Recognition of a RelE/ParE family toxin by a minibinder

An arginine projected from a helix of the target, its long, charged side chain bordering a hydrophobic patch rich in leucine. An exposed strand and a second helix completed the site. The target was a type II toxin-antitoxin system RelE/ParE family toxin from Citromicrobium, and its partner was a 70-residue minibinder.

Target sequence: MTDLVISEAARADLREIVDYIARDNPERAETFLDELLARITAVAEHPQAYPVRTDWPVPVRAAVHRRYLIVFREQEQRVEIARVLHSARDIPAILRDQ

Starting binder: MIRLKLEEYFSEDIELTESEYLIFIKLAKHLGIKIVEIDGDVYLVQEDENGNEVYVKVPDKGKEIGKRLQ

A model of the two together, with the target as the first chain:
Amino acid sequence: MTDLVISEAARADLREIVDYIARDNPERAETFLDELLARITAVAEHPQAYPVRTDWPVPVRAAVHRRYLIVFREQEQRVEIARVLHSARDIPAILRDQ
Amino acid sequence: MIRLKLEEYFSEDIELTESEYLIFIKLAKHLGIKIVEIDGDVYLVQEDENGNEVYVKVPDKGKEIGKRLQ
């Protein structure tokens, strides 16, 4: 049994993404959120399929969806989604400030 | 089996924003977790470690109260 947790920061990230897309395309914002959430469930089902990133300042894993990274940790039957970030951002700098 | 965990982030007086509430409802649906409404309150039907059904209340969706709307 695996517990899936969406951190407060990741929830804020998802809201920002949805709001950004919704300015021009509310229907696409909804379908994109569904795509991200489906990817999150896939991550939670097989978290070990995503290697720990050794090139980042903290030991986290990432899954890719379109131009976004779903950043997460896995610990003994617990998957925590830490962030959902656009890949063009300076991910190491963002993770360092946490 | 994946259990959507609410306790660490929703155990106190916190209400979900409307977007957070939507995210949790959609995520529960993607995970195949049953959602029931009883007297206006929404619950996720999940299992404990022993396989027993438990009803986990989803915190009420609130306004942006914590942001101070005044």

At the outset, the binder's N-terminal segment formed backbone hydrogen bonds with target Thr2 and Leu4. Its second helix lay across the hydrophobic patch and reached the arginine, target Arg11. All structures and binding effects described here were computed, so however plausible they seem, they remain unmeasured predictions. Each variant was made from and compared with the current lead, initially the starting binder.

1. Met1Gln and Ile2Arg altered the binder's N-terminus, where Met1 had shared a backbone hydrogen bond with target Thr2 and Ile2 had rested against target Leu4, Ala44 and Glu45. The variant scored below the current lead. Gln1 touched target Met1 and Arg2 bonded to the backbone of target Thr2, but the isoleucine's packing was gone, and binder Arg3 lost its hold on target Met1, Thr2 and Asp3. Removing a hydrophobic anchor may have let the segment slip.

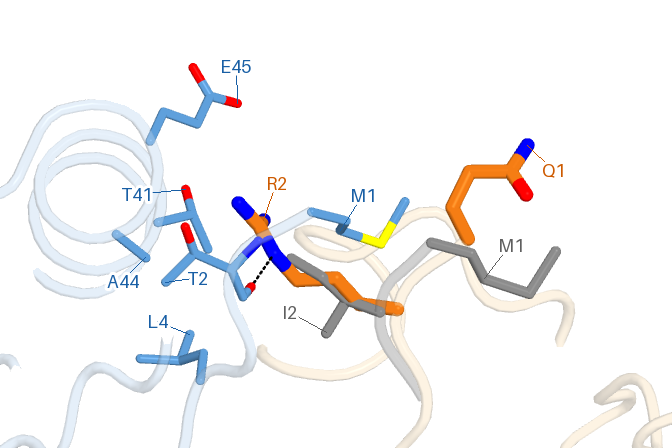
Met1Gln and Ile2Arg near target Met1, Thr2, Leu4, Ala44 and Glu45, with the old binder laid onto the new pose; old side chains are gray, new ones orange and target residues blue. Dashes in these pictures mark polar contacts in a single prediction; the description keeps to bonds found in a majority of the models.

2. Ile2Phe enlarged the binder residue lying against target Leu4, Ala44 and Glu45, while Phe24Ser removed a second-helix ring that had leaned on target Arg11. Together they scored far below the current lead. Phe2 traded target Leu4 for Thr2, and Ser24 found no lasting contact. Serine was probably too short to cover the arginine, although the bulkier residue at position 2 could have shared the blame.

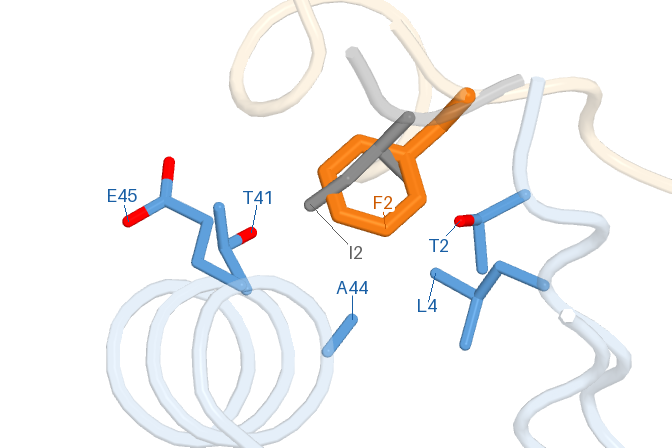
Ile2Phe among target Thr2, Leu4, Thr41, Ala44 and Glu45.

3. Glu8Asp shortened a residue of the binder's first helix that had formed a salt bridge with target Arg78, and Leu31Trp replaced a second-helix contact with target Leu4 and Thr41. This pair scored far below the current lead. The binder could not be placed reliably, so its new contacts were unknown. An oversized indole and an acid with too little reach were both possible causes.

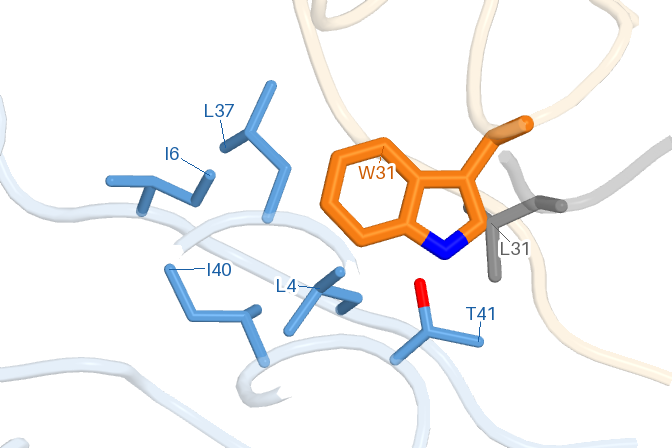
Leu31Trp with target Leu4, Ile6, Leu37, Ile40 and Thr41.

4. Leu27Ile and Glu47Asn came next. Binder Leu27, in the second helix, had nestled among target Leu4, Ile6 and Leu37, whereas Glu47, in the second strand, had only grazed target Met1. The result scored far below the current lead. Ile27 kept target Ile6 and Leu37 but lost Leu4, while Asn47 remained peripheral. Isoleucine branches closer to the backbone and may have fitted the patch less well, though neither edit was tested alone.

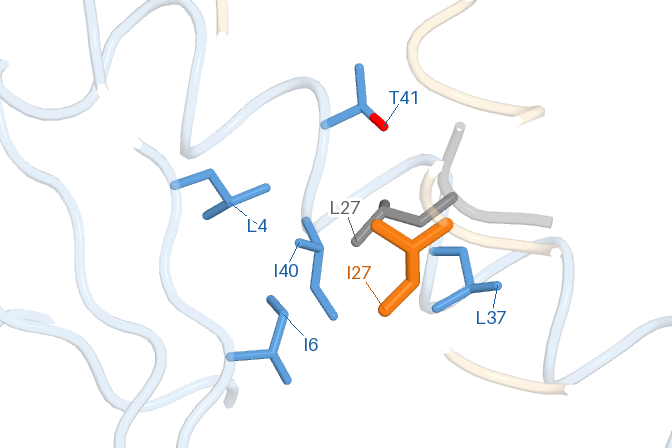
Leu27Ile facing target Leu4, Ile6, Leu37, Ile40 and Thr41.

5. Leu4Gln and His30Asn introduced amides into the binder's N-terminal loop and second helix. The leucine had touched the target's own Leu4, and the histidine had lain over target Asp34, Leu37 and Ala38. The variant scored far below the current lead and yielded no trustworthy arrangement of the complex. The amides may have offered too little surface for nonpolar packing.

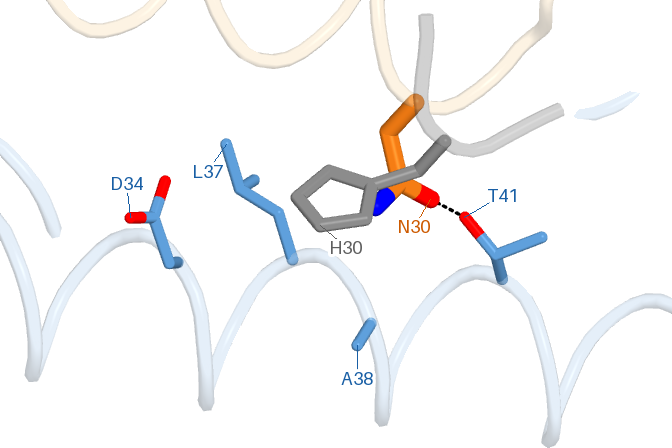
His30Asn beside target Asp34, Leu37, Ala38 and Thr41.

6. Leu4Phe put a ring where the binder met target Leu4, and Phe10Tyr changed a first-helix residue with no regular partner on the target. The combination scored below the current lead. Phe4 merely brushed target Leu4, and Tyr10 stayed unengaged. Binder Lys5 lost its salt bridge to target Asp3 and its backbone bond to target Leu4, suggesting that the neighboring ring had disturbed the pairing of the chains.

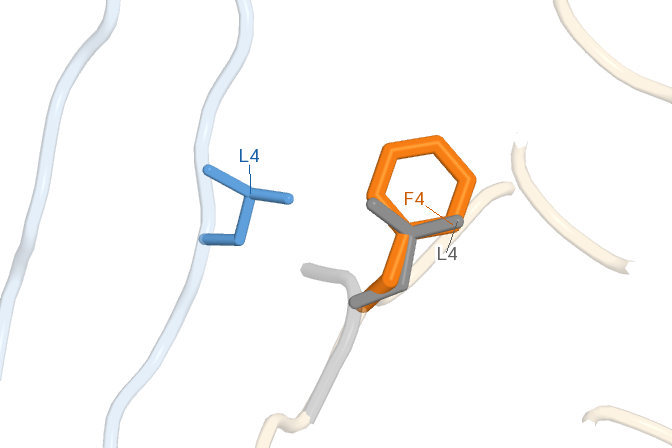
The binder edit Leu4Phe next to target Leu4.

7. Arg3Lys and His30Lys placed lysines in separate parts of the interface. Binder Arg3 had touched target Met1, bonded to the backbone of Thr2 and Leu4, and paired with the charge of Asp3; binder His30 had covered target Asp34, Leu37 and Ala38. This variant scored below the current lead. Lys3 lost the salt bridge while preserving the rest, and Lys30 no longer met target Ala38. Lysine apparently made an incomplete substitute for the flat guanidinium, the imidazole, or both.

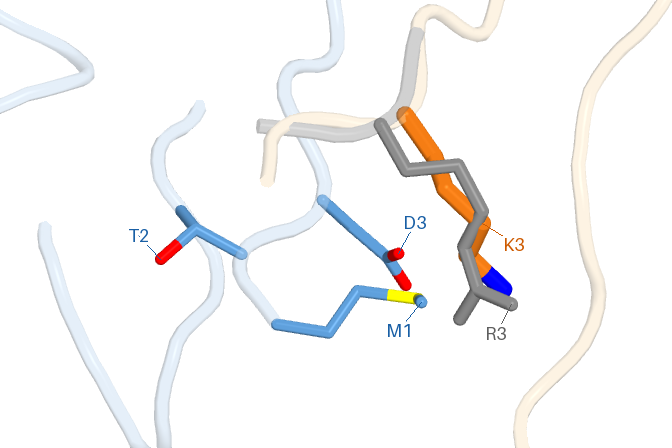
Arg3Lys alongside target Met1, Thr2 and Asp3.

8. Ile14Lys changed a binder loop residue that had made no persistent target contact, and Phe24Tyr added a hydroxyl to the ring against target Arg11. The variant scored above the current lead, and both edits were carried forward. Tyr24 retained the packing and added a hydrogen bond to that arginine, while Lys14 just reached target Glu8. Either the new bond or the attraction of opposite charges could have supplied the predicted gain.

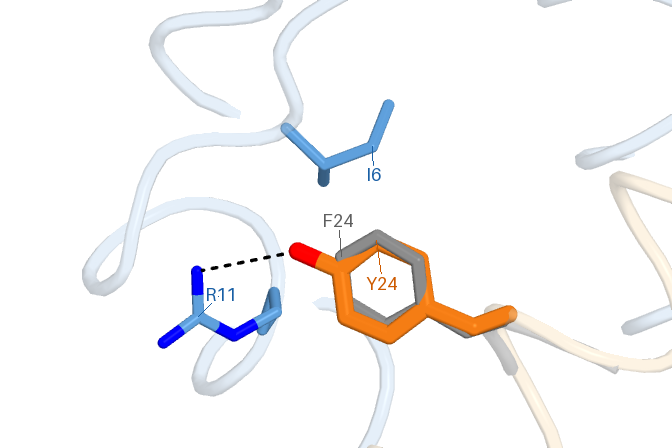
Phe24Tyr with target Ile6 and Arg11.

9. Ile2Arg was combined with Leu31Tyr. In the current lead, binder Ile2 contacted target Leu4, Ala44 and Glu45, and binder Leu31 contacted target Thr41. The pair scored far below that lead. Arg2 formed a salt bridge with target Glu45 but left Leu4, which Tyr31 now touched instead of Thr41. The binder shifted, and its Met1 and Lys5 lost their backbone bonds to the target. The added charge pair seemingly could not repay the disrupted fit.

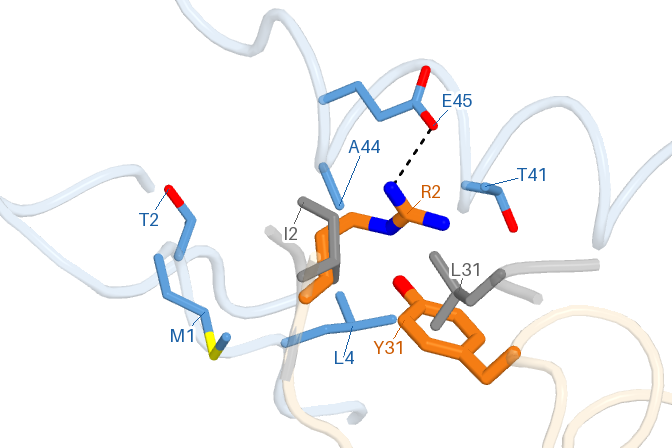
Ile2Arg and Leu31Tyr near target Leu4, Thr41, Ala44 and Glu45.

10. Leu4Glu brought a charge to the binder's contact with target Leu4, while Glu8Gln neutralized the partner of target Arg78. These edits scored below the current lead. Glu4 still touched the leucine, but Gln8 had no stable contact, and binder Lys5 came away from the target strand. The missing salt bridge and a carboxylate beside a nonpolar side chain were both likely costs.

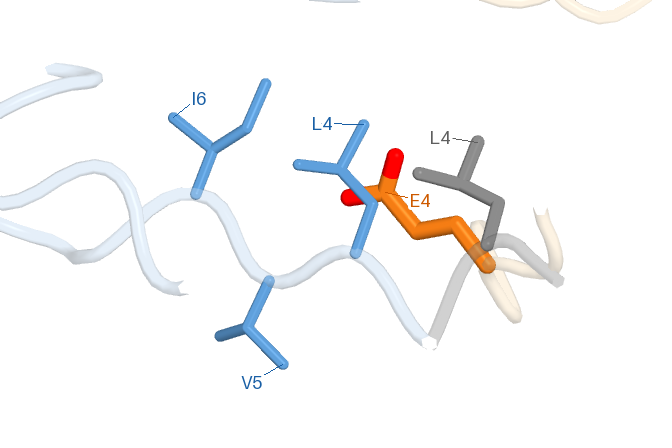
Leu4Glu opposite target Leu4, Val5 and Ile6.

11. Leu4Lys alone replaced the binder leucine resting on target Leu4. It scored far below the current lead. Lys4 held no consistent contact, the binder moved, and its Arg3 lost a backbone bond to target Leu4. Taken with the glutamine, phenylalanine and glutamate variants, this single edit suggested that a moderately sized aliphatic side chain kept the N-terminal segment seated.

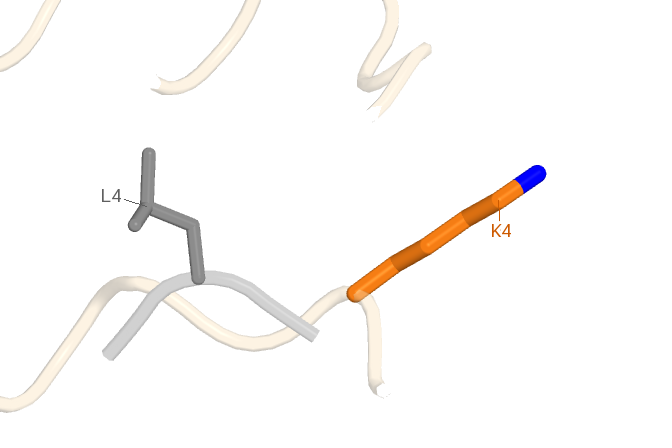
Leu4Lys, with the old binder laid onto the new pose and no target residue close enough to draw.

12. Lys61Asp reversed a charge in the binder's third helix, at a position without sustained target contact. The variant scored about level with the current lead and was not retained. Asp61 likewise stayed clear of the target, which probably explained why its charge mattered so little.

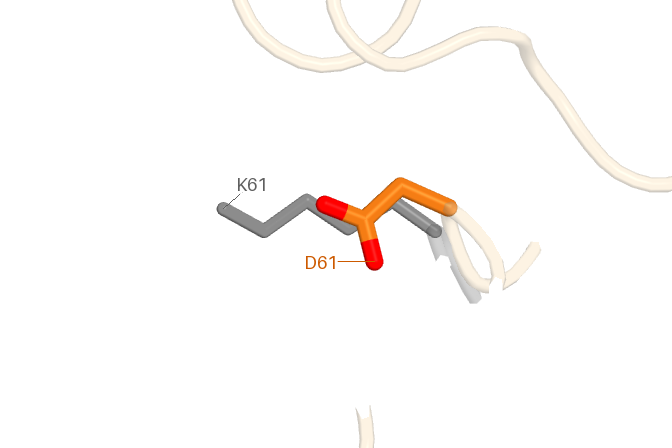
Lys61Asp, with no target residue within drawing distance.

13. Ile23Thr and Tyr24His changed neighbors in the binder's second helix. Ile23 had pressed against target Arg11 and Leu14, and Tyr24 had both touched and hydrogen-bonded to Arg11. Scoring above the current lead, this variant took its place. Thr23 sat lightly among target Ile6, Leu14, Leu33 and Leu37, and His24 kept the arginine contact without the bond. Elsewhere, binder Tyr9 bonded to the backbone of target Ile6, and binder Leu22 reached target Leu33. The smaller side chains may have let the surrounding residues settle more comfortably.

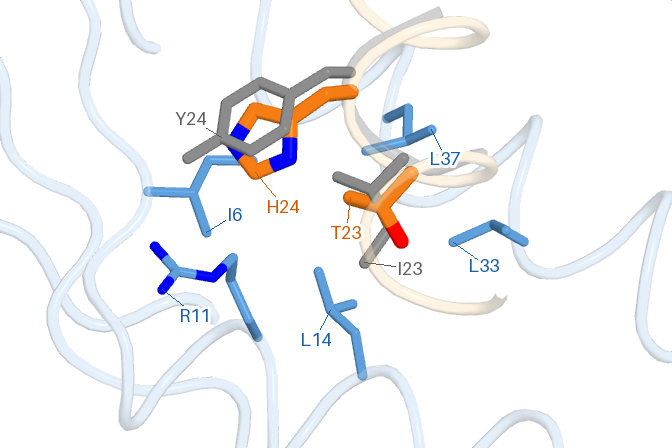
Ile23Thr and Tyr24His among target Ile6, Arg11, Leu14, Leu33 and Leu37.

14. Thr23Ile restored isoleucine where the binder's threonine had skimmed target Ile6, Leu14, Leu33 and Leu37. The reversion scored far below the current lead. Ile23 made firm contact with target Leu14, Arg15 and Leu33, yet target Arg11 lost its packing with binder His24 and its salt bridge with binder Glu20. This isolated the value of threonine, at least alongside His24. The larger residue apparently improved its own packing at its neighbors' expense.

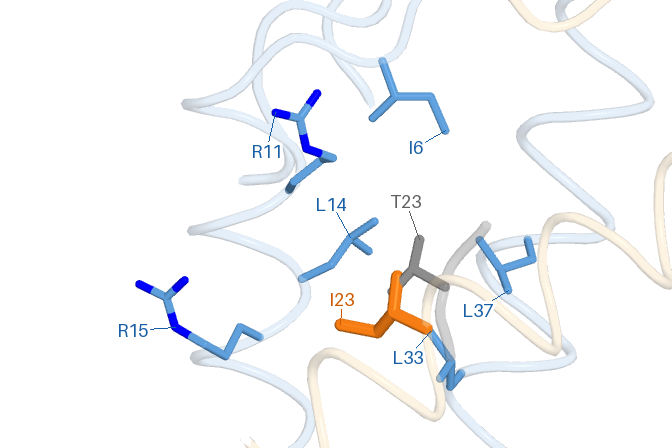
Thr23Ile near target Arg11, Leu14, Arg15 and Leu33.

15. Val56Phe enlarged a residue in the binder's third strand that had no enduring contact with the target. The edit scored above the current lead and was kept. Phe56 also remained outside the interface, but binder Tyr9 gained a bond to the backbone of target Leu4 and packing against Ile6, and binder Ile2 reached target Thr2. The salt bridge from binder Glu20 to target Arg11 disappeared. Altered packing within the binder might have been responsible; the contacts gave no direct explanation.

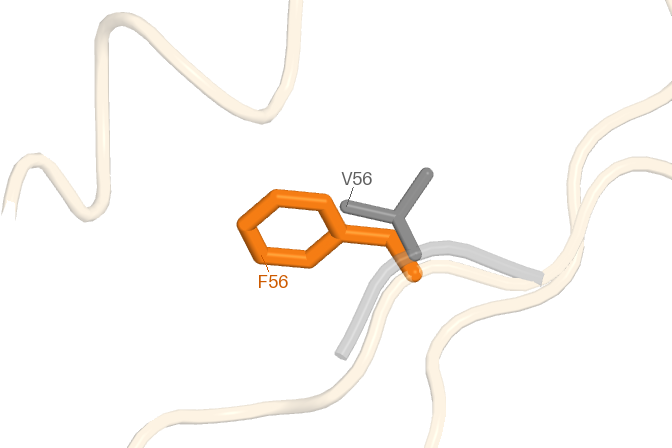
Val56Phe, with no target residue near enough to appear.

16. Tyr9Phe and Leu31Arg affected the binder's first and second helices. Tyr9 had bonded to the backbone of target Leu4 and Ile6 while lying against Ile6 and Arg11, and Leu31 had met target Thr41. The variant scored far below the current lead. Phe9 made only glancing contact with target Leu4, Val5 and Ile6, as did Arg31 with Thr41. Losing the hydroxyl probably released the ring from the strand, although a charge beside the hydrophobic patch could also have hurt.

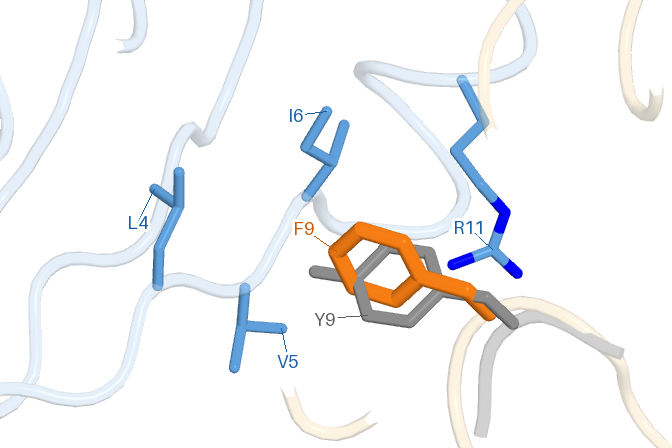
Tyr9Phe beside target Leu4, Val5, Ile6 and Arg11.

The best design overall was variant 15, which differed from the start by Ile14Lys, Ile23Thr, Phe24His and Val56Phe. It scored far above the starting binder, and its interface was predicted with confidence.

Final binder: MIRLKLEEYFSEDKELTESEYLTHIKLAKHLGIKIVEIDGDVYLVQEDENGNEVYFKVPDKGKEIGKRLQ

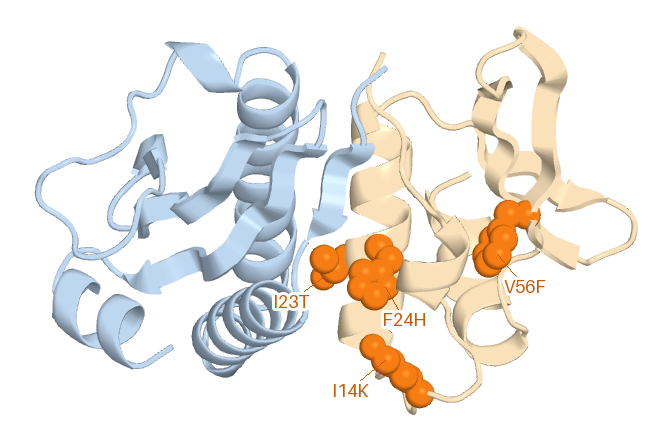
The whole final complex, with the target pale blue, the binder pale orange and the side chains that differ from the start as orange spheres.

The predictions favored a binder that held the target's strand and helices together. Along the strand, this meant backbone pairing through binder positions 1 and 3, supported by aliphatic Ile2 and Leu4, with Tyr9 hydrogen-bonding to the target backbone. Across the helices, it meant binder Leu22, Leu27 and Leu31 on the hydrophobic patch, a small Thr23, and a ring at position 24 against target Arg11. Binder His30 covered target Asp34, Leu37 and Ala38, while Phe56 appeared to help indirectly.

Complementary charges lined the rim of the favored model: binder Lys14 met target Glu8, binder Glu20 met target Arg15, binder Lys26 met target Glu30 and Asp34, and binder Arg68 also met Glu30. The predictions most clearly disfavored lysine at binder position 4 and isoleucine at 23 beside His24. Less certainly, because the edits came in pairs, they argued against charged or aromatic replacements at binder positions 2, 4 and 31, isoleucine at 27, and removal of the Glu8 charge, the Tyr9 hydroxyl or the rings at 24 and 30.